User: The target is the bacterial molybdopterin synthase sulfur carrier subunit: MTVTVRVPAALRALAGGRSELAAPAGRLRDVLDAVGRESPALLERVVDAGALRRHVNVFVNDEDVRFRELLDTPVRDGDRVTIVPAIGGGW

The starting nanobody is: QVQLVESGGGVVQAGGSLRLSCAASGSTSSIERMAWYRQAPGNVRRLVAAINTGSGSTNYEDSVRGRFTISRDNAENTVSLQMNSLKPEDTAIYYCNVLLLDRVRNTYYNSWGQGTQVTVSS

Predicted structure:
């Protein structure tokens, strides 16, 4: 049971230089919380007080979660979560 | 805070049409996107259509593309969903949704309507 979290080059220093992290399936908030237990600075760049920050975009299998349930978006085994720095506040 | 008021649901025969409407009030300048979602019995709520309030770009679920049209009126902060060529598979509760930007925290949050039933009989 594995979710792959892809970390953009600009943020890899916050993940110990890793480009991919593993997490268990669940809601996106649970996936990001699991990542944040190993890389808390990375979590802080994505989430503030349980809400998705404007200056990063998060995708589940190429779907922007702003068009889904934000941090309540379901993430299943084998899914890919991609974190992307947002230019100009998103799309 | 944004309040959403939905209207236009009902019962229609297959092949028919309905127009859903959703009026947003309150702190509407923070709305970044307006959308319709639907939830059929026993299923998760899924996006049907969305419209970006800045660019006007639209996005549709594949199964409704070409049959449904989302549109909005900026002056009244109203989003509508024109649903044509309705099928029994379109039967669901339809929810209005807005994506909001909290400009103090620079974070996103959602606001949801209470839903309106659409039933398509065969």
């Amino acid at each position: 049971m594995t979710v792959t979290v892809r970390v953009p080059a600009a943020l890899r220093a916050l993940a110990g230089g890793r480009s991919e992290l593993a997490a268990p399936a669940g809601r996106l908030r649970d996936v990001l919380d699991a990542v944040g237990r190993e890389s808390p600075a990375l979590l802080e760049r994505v989430v503030d007080a349980g809400a998705l920050r404007r200056h990063v975009n998060v995708f589940v299998n190429d779907e922007d979660v702003r068009f889904r349930e934000l941090l309540d978006t379901p993430v299943r085994d084998g899914d890919r979560v991609t974190i992307v720095p947002a230019i100009g506040g998103g799309w | 805070q944004v309040q959403l008021v939905e209207s236009g649901g009902g019962v229609v025969q297959a092949g028919g049409s309905l127009r859903l409407s959703c009026a947003a009030s309150g702190s509407t300048s923070s709305i970044e996107r307006m959308a319709w979602y639907r939830q059929a019995p026993g299923n998760v709520r899924r996006l049907v259509a969305a419209i970006n309030t800045g660019s006007g770009s639209t996005n549709y679920e594949d199964s409704v593309r070409g049959r449904f049209t989302i549109s909005r009126d900026n002056a009244e902060n109203t989003v509508s969903l024109q649903m044509n060529s309705l099928k029994p598979e379109d039967t669901a509760i339809y929810y209005c949704n807005v994506l909001l930007l909290d400009r103090v925290r620079n974070t996103y949050y959602n606001s949801w309507g209470q839903g309106t039933q659409v039933t398509v009989s065969s």

Model: Every structure and binding verdict here is predicted, not measured.

User: Numbering each chain sequentially, the binder's CDR3 has Asn106 against target Arg54 and His55, and Asn110 against target Leu70. What does N106P/N110Y do?

Model: Predicted affinity is far lower than at the start. No reliable pose emerges, and this mutant alone cannot show which swap is responsible.

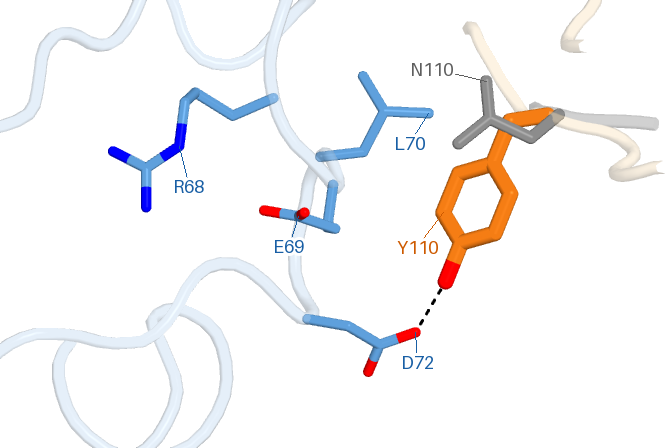
N110Y near target Glu69 and Leu70, with the old side chain gray, the new one orange and target residues blue. Throughout, dashed lines are the polar contacts of just the one model drawn; the discussion ignores those that don't recur across predictions.

User: And N106P alone? Asn106 also shares a backbone hydrogen bond with target Arg54.

Model: The calculation favors it, making it the running best. Pro106 keeps that bond and both contacts. Binder Tyr109 gains contact with target Ala51, while some packing on target Arg66 and Phe67 disappears. Proline may stiffen the loop in a useful shape, and Tyr110 now looks responsible for the earlier drop.

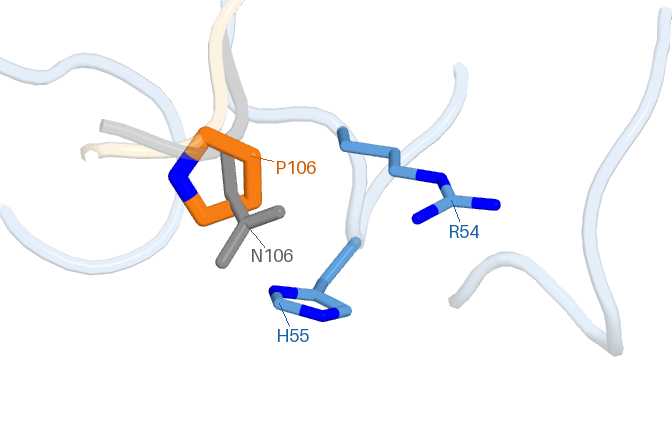
N106P beside target Arg54 and His55.

User: From that design, what about A50F/R105H? CDR2's Ala50 touches target Trp91, and CDR3's Arg105 forms a salt bridge with target Asp48.

Model: Predicted affinity is about unchanged, so neither swap is kept. Phe50 rests on target Phe67, while His105 only grazes Asp48. New aromatic packing might offset the lost bridge, or both changes may matter little.

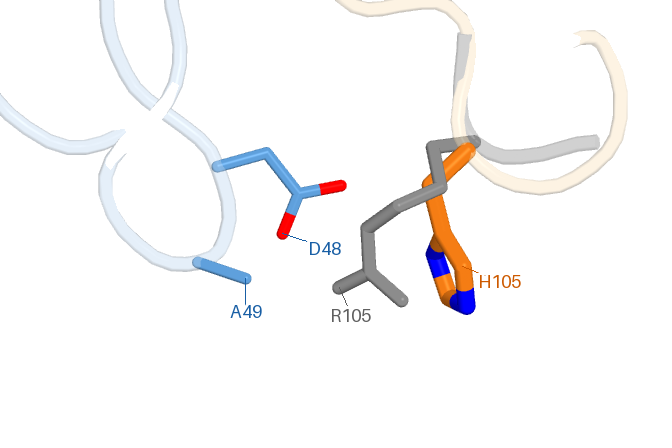
R105H beside target Asp48 and Ala49.

User: Leu101 in CDR3 lies against target Arg54. How does L101D/R105H fare?

Model: It is strongly disfavored, with no dependable pose. Since His105 is tolerated in the previous mutant, suspicion falls on Asp101, whose short, charged side chain may not replace leucine's nonpolar contact.

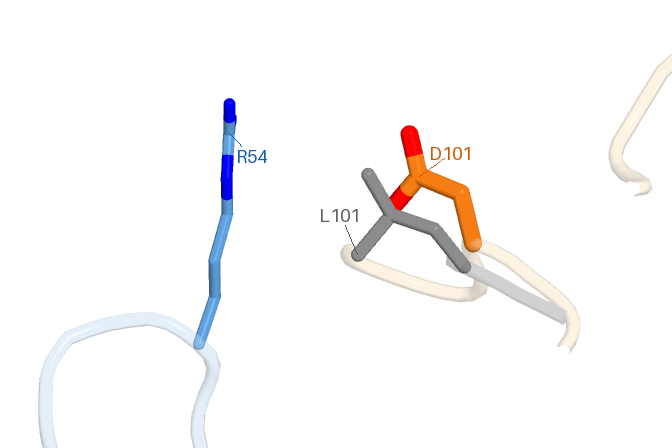
L101D beside target Arg54, overlaid on the earlier pose.

User: What about L101E/Y108W? CDR3's Tyr108 touches target Arg54, Arg66 and Leu70, and hydrogen-bonds to Arg66 and the Leu52 backbone.

Model: Predicted affinity falls sharply. Glu101 gains a salt bridge with target Arg54, and Trp108 keeps the packing and backbone bond but loses the bond to Arg66. Stripping water from glutamate may cost more than the bridge returns, though neither swap is isolated.

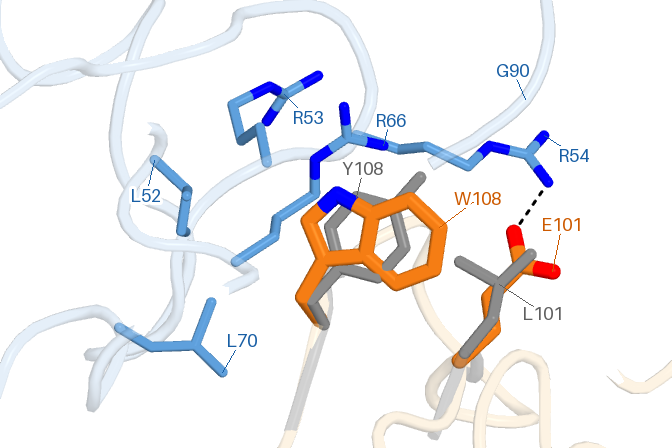
L101E/Y108W among target Leu52, Arg54, Arg66 and Leu70.

User: And Y109E/N110S, where the old CDR3 residues touch target Ala51 and Leu70, respectively?

Model: The calculation disfavors this mutant. Both new residues merely brush Leu70, so lost packing at either position could explain it.

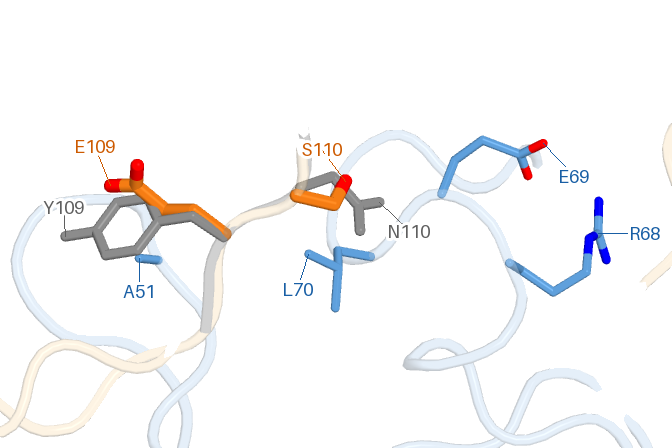
Y109E/N110S near target Ala51, Glu69 and Leu70.

User: What happens with L101I, at the contact with target Arg54?

Model: Predicted affinity is lower. Ile101 still meets Arg54, but binder Tyr109 loses target Ala51 as other contacts appear. Branching closer to the backbone may shift the loop, although the contacts give no clear explanation.

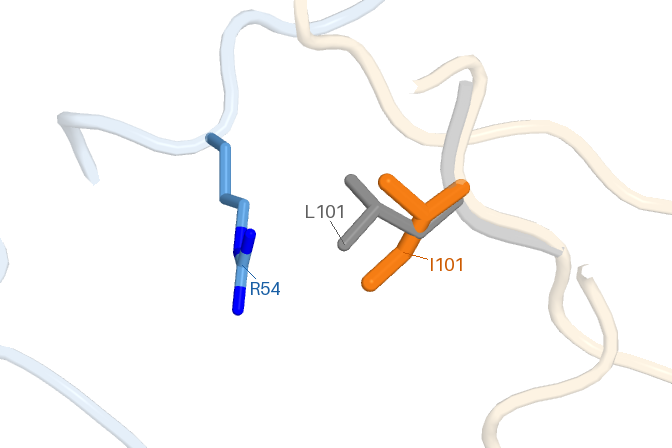
L101I beside target Arg54.

User: How about L101H/R105W, replacing the binder's partners for target Arg54 and Asp48?

Model: It is heavily disfavored and cannot be placed with confidence. Losing leucine's fit, trading a salt bridge for a bulky ring, or both could be the cause.

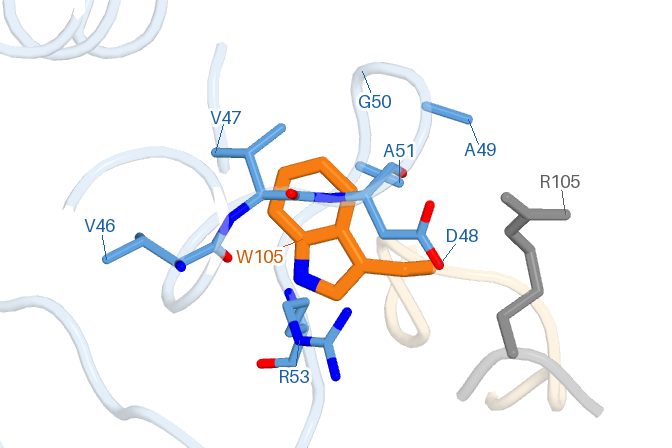
R105W near target Asp48, Ala49 and Arg53, overlaid on the earlier pose.

User: Binder Asn110 touches target Leu70. What does N110M do?

Model: Predicted affinity is much higher, and the running best becomes N106P/N110M. Met110 reaches target Arg66 and Glu69 as well as Leu70. In the framework, Tyr37 gains packing and a hydrogen bond to the backbone of target Arg68, and Arg45 settles against Glu69. A flexible, nonpolar chain probably fits between Leu70 and the carbon stems of its charged neighbors better than small serine or rigid tyrosine.

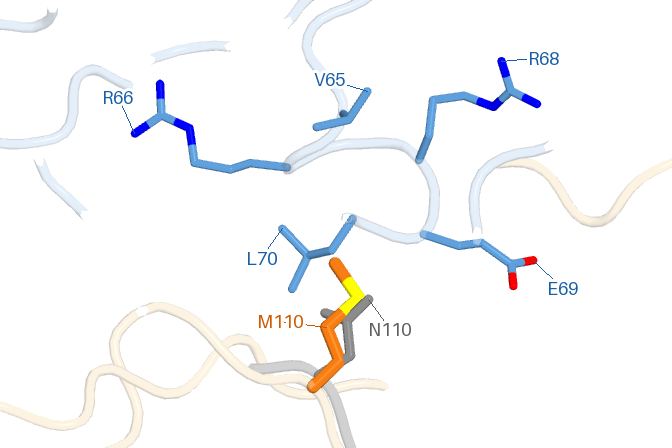
N110M among target Arg66, Glu69 and Leu70.

User: Building on that, what about I51F/L99F? CDR2's Ile51 grazes target Trp91, and CDR3's Leu99 rests on target Leu70.

Model: The calculation strongly disfavors the pair and finds no trustworthy pose. Phenylalanine might crowd the interface at position 99 or disturb the nanobody's own packing at 51.

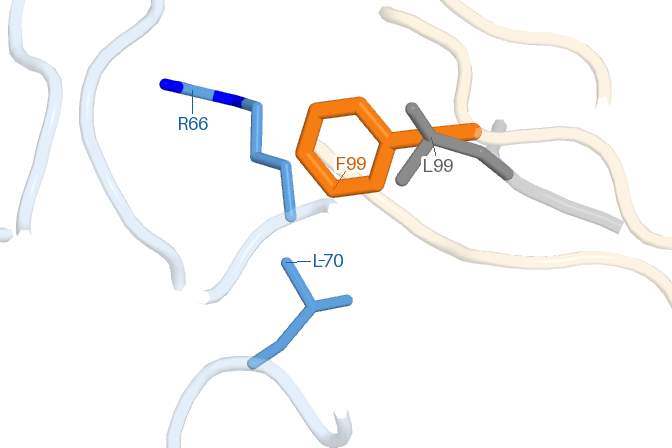
L99F near target Arg66 and Leu70.

User: And L99A alone, at that same contact with target Leu70?

Model: Predicted affinity drops steeply, and the pose is uncertain. Alanine is probably too short to reach Leu70, suggesting that this leucine pairing supports the interface.

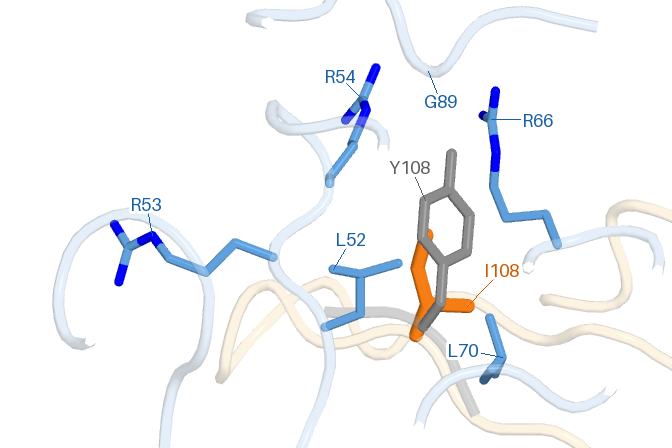
Y108I, a separate swap, near target Leu52, Arg54, Arg66 and Leu70.

User: What about R33L/Y108I, which comes just before L99A in the order tried? CDR1's Arg33 hydrogen-bonds to the backbone of target Arg66 and touches Trp91, while binder Tyr108 lies across target Arg54, Arg66 and Leu70.

Model: It is strongly disfavored, without a reliable pose. Leucine's side chain cannot donate a hydrogen bond, and isoleucine lacks tyrosine's broad face. Either loss could matter.

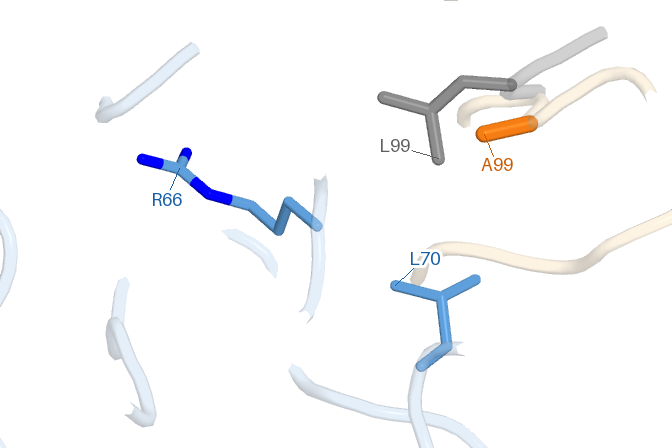
L99A near target Arg66 and Leu70.

User: What does R33K do to the binder's contacts with target Arg66 and Trp91?

Model: Predicted affinity holds about level, so Arg33 stays. Lys33 preserves both contacts and adds one with target Phe67. A long, positively charged hydrogen-bond donor appears sufficient here.

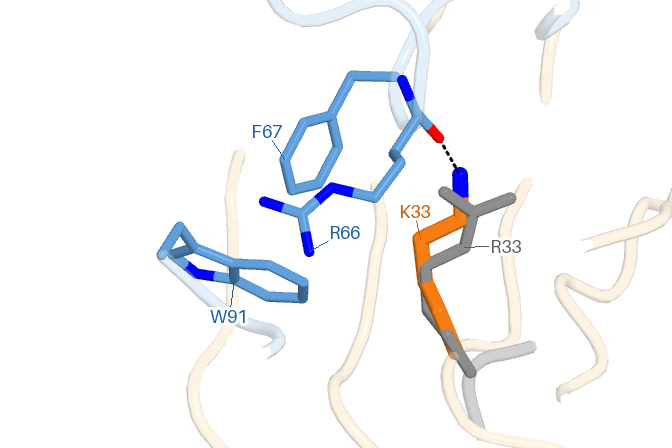
R33K beside target Arg66, Phe67 and Trp91.

User: And P106N/M110L? Binder Pro106 touches target Arg54 and His55, while Met110 spans target Arg66, Glu69 and Leu70.

Model: This mutant is disfavored. Asn106 keeps the backbone bond but loses the packing, and Leu110 no longer reaches Arg66. A looser loop, shorter reach or both may be responsible.

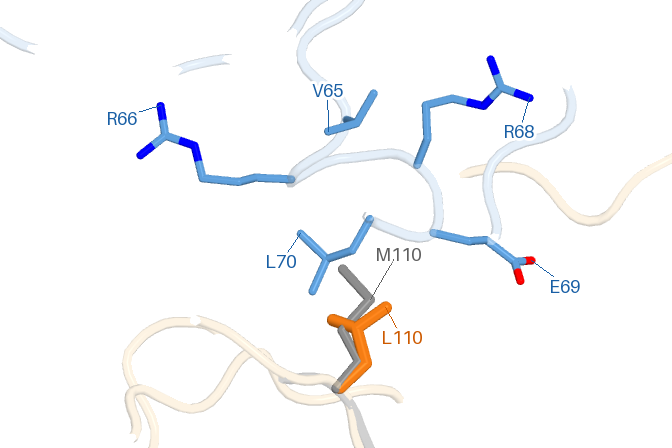
M110L near target Arg66, Glu69 and Leu70.

User: How does R33K/Y108Q fare, changing two binder residues that meet target Arg66?

Model: Predicted affinity is far lower, with no convincing pose. Because R33K alone is neutral, Gln108 is the likely cause. A flexible amide presumably cannot cover the surface that an aromatic ring does.

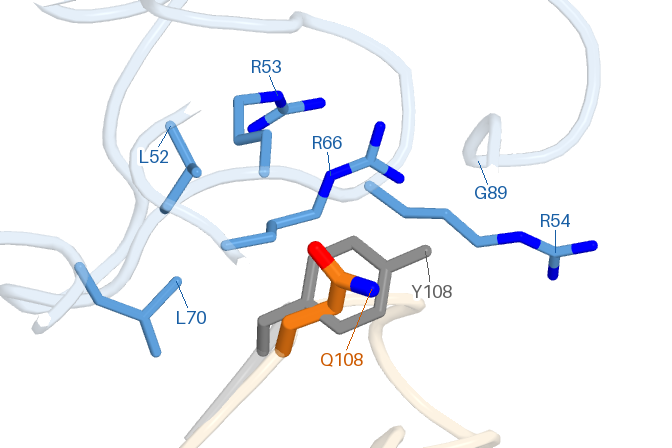
Y108Q near target Leu52, Arg54, Arg66 and Leu70, overlaid on the earlier pose.

User: What about Y108W/Y109H? Binder Tyr108 covers target Arg54, Arg66 and Leu70, and Tyr109 touches target Ala51.

Model: The calculation favors it, and both swaps join the running best. Trp108 retains those contacts and the backbone bond to target Leu52, and now packs against Leu52 too. His109 only skims Ala51 and Leu70, while binder Leu99 gains target Arg66. The larger ring plausibly fills the site better, but the credit cannot be divided. Its acceptance here also points toward Glu101 as the trouble in L101E/Y108W.

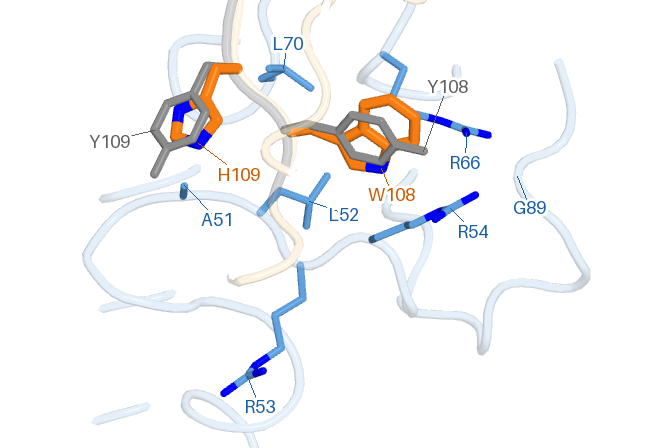
Y108W/Y109H among target Ala51, Leu52, Arg54, Arg66 and Leu70.

User: In this background, what does M110N do? Binder Met110 still touches target Arg66, Glu69 and Leu70.

Model: Predicted affinity is lower. Asn110 touches only Leu70, binder Tyr37 loses target Arg68, and binder Leu99 loses Arg66. This supports the idea that methionine also helps seat neighboring residues.

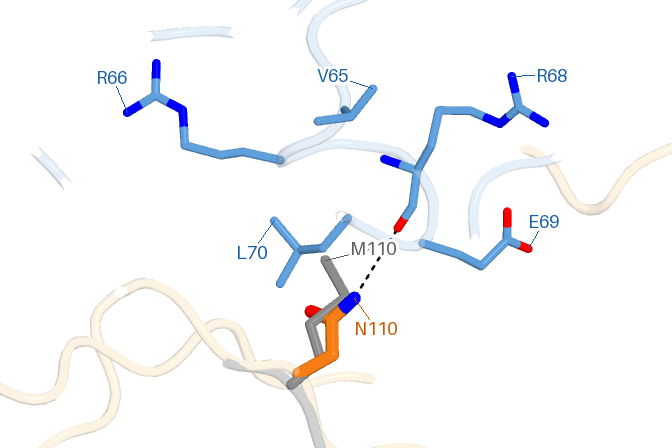
M110N near target Arg66, Arg68, Glu69 and Leu70.

User: Which design comes out best overall?

Model: N106P/Y108W/Y109H/N110M, with a confident modelled interface and far higher predicted affinity than the start: QVQLVESGGGVVQAGGSLRLSCAASGSTSSIERMAWYRQAPGNVRRLVAAINTGSGSTNYEDSVRGRFTISRDNAENTVSLQMNSLKPEDTAIYYCNVLLLDRVRPTWHMSWGQGTQVTVSS

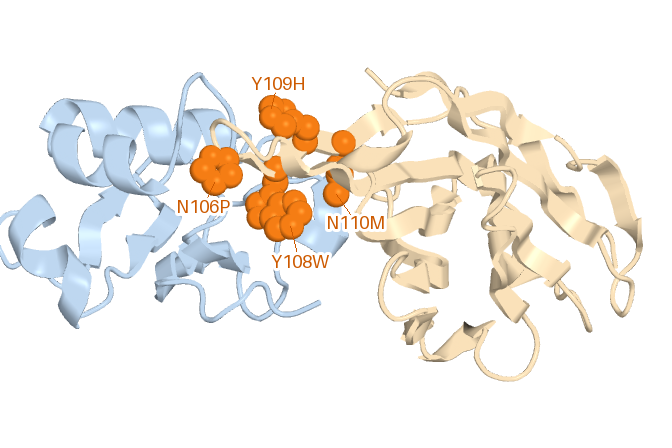
The final complex, with the target pale blue, the binder pale orange and side chains changed from the start as orange spheres.

User: What does this target want from a binder?

Model: The predictions favor close, largely nonpolar CDR3 packing over target Leu52, Arg54, Arg66 and Leu70. On the binder, that means leucines at 99 and 101, proline at 106, a broad aromatic at 108 and methionine at 110, with backbone hydrogen bonds from 106 and 108.

Around that core, binder position 33 accepts arginine or lysine. Framework Tyr37 bonds to the target backbone, and binder Arg45 and Arg105 pair with target Glu69 and Asp48, though the latter bridge may be dispensable.

The predictions argue against alanine at 99, isoleucine at 101 and asparagine or tyrosine at 110. Less directly, they disfavor nonaromatic residues at 108 and acids at 101, even with a target arginine close by.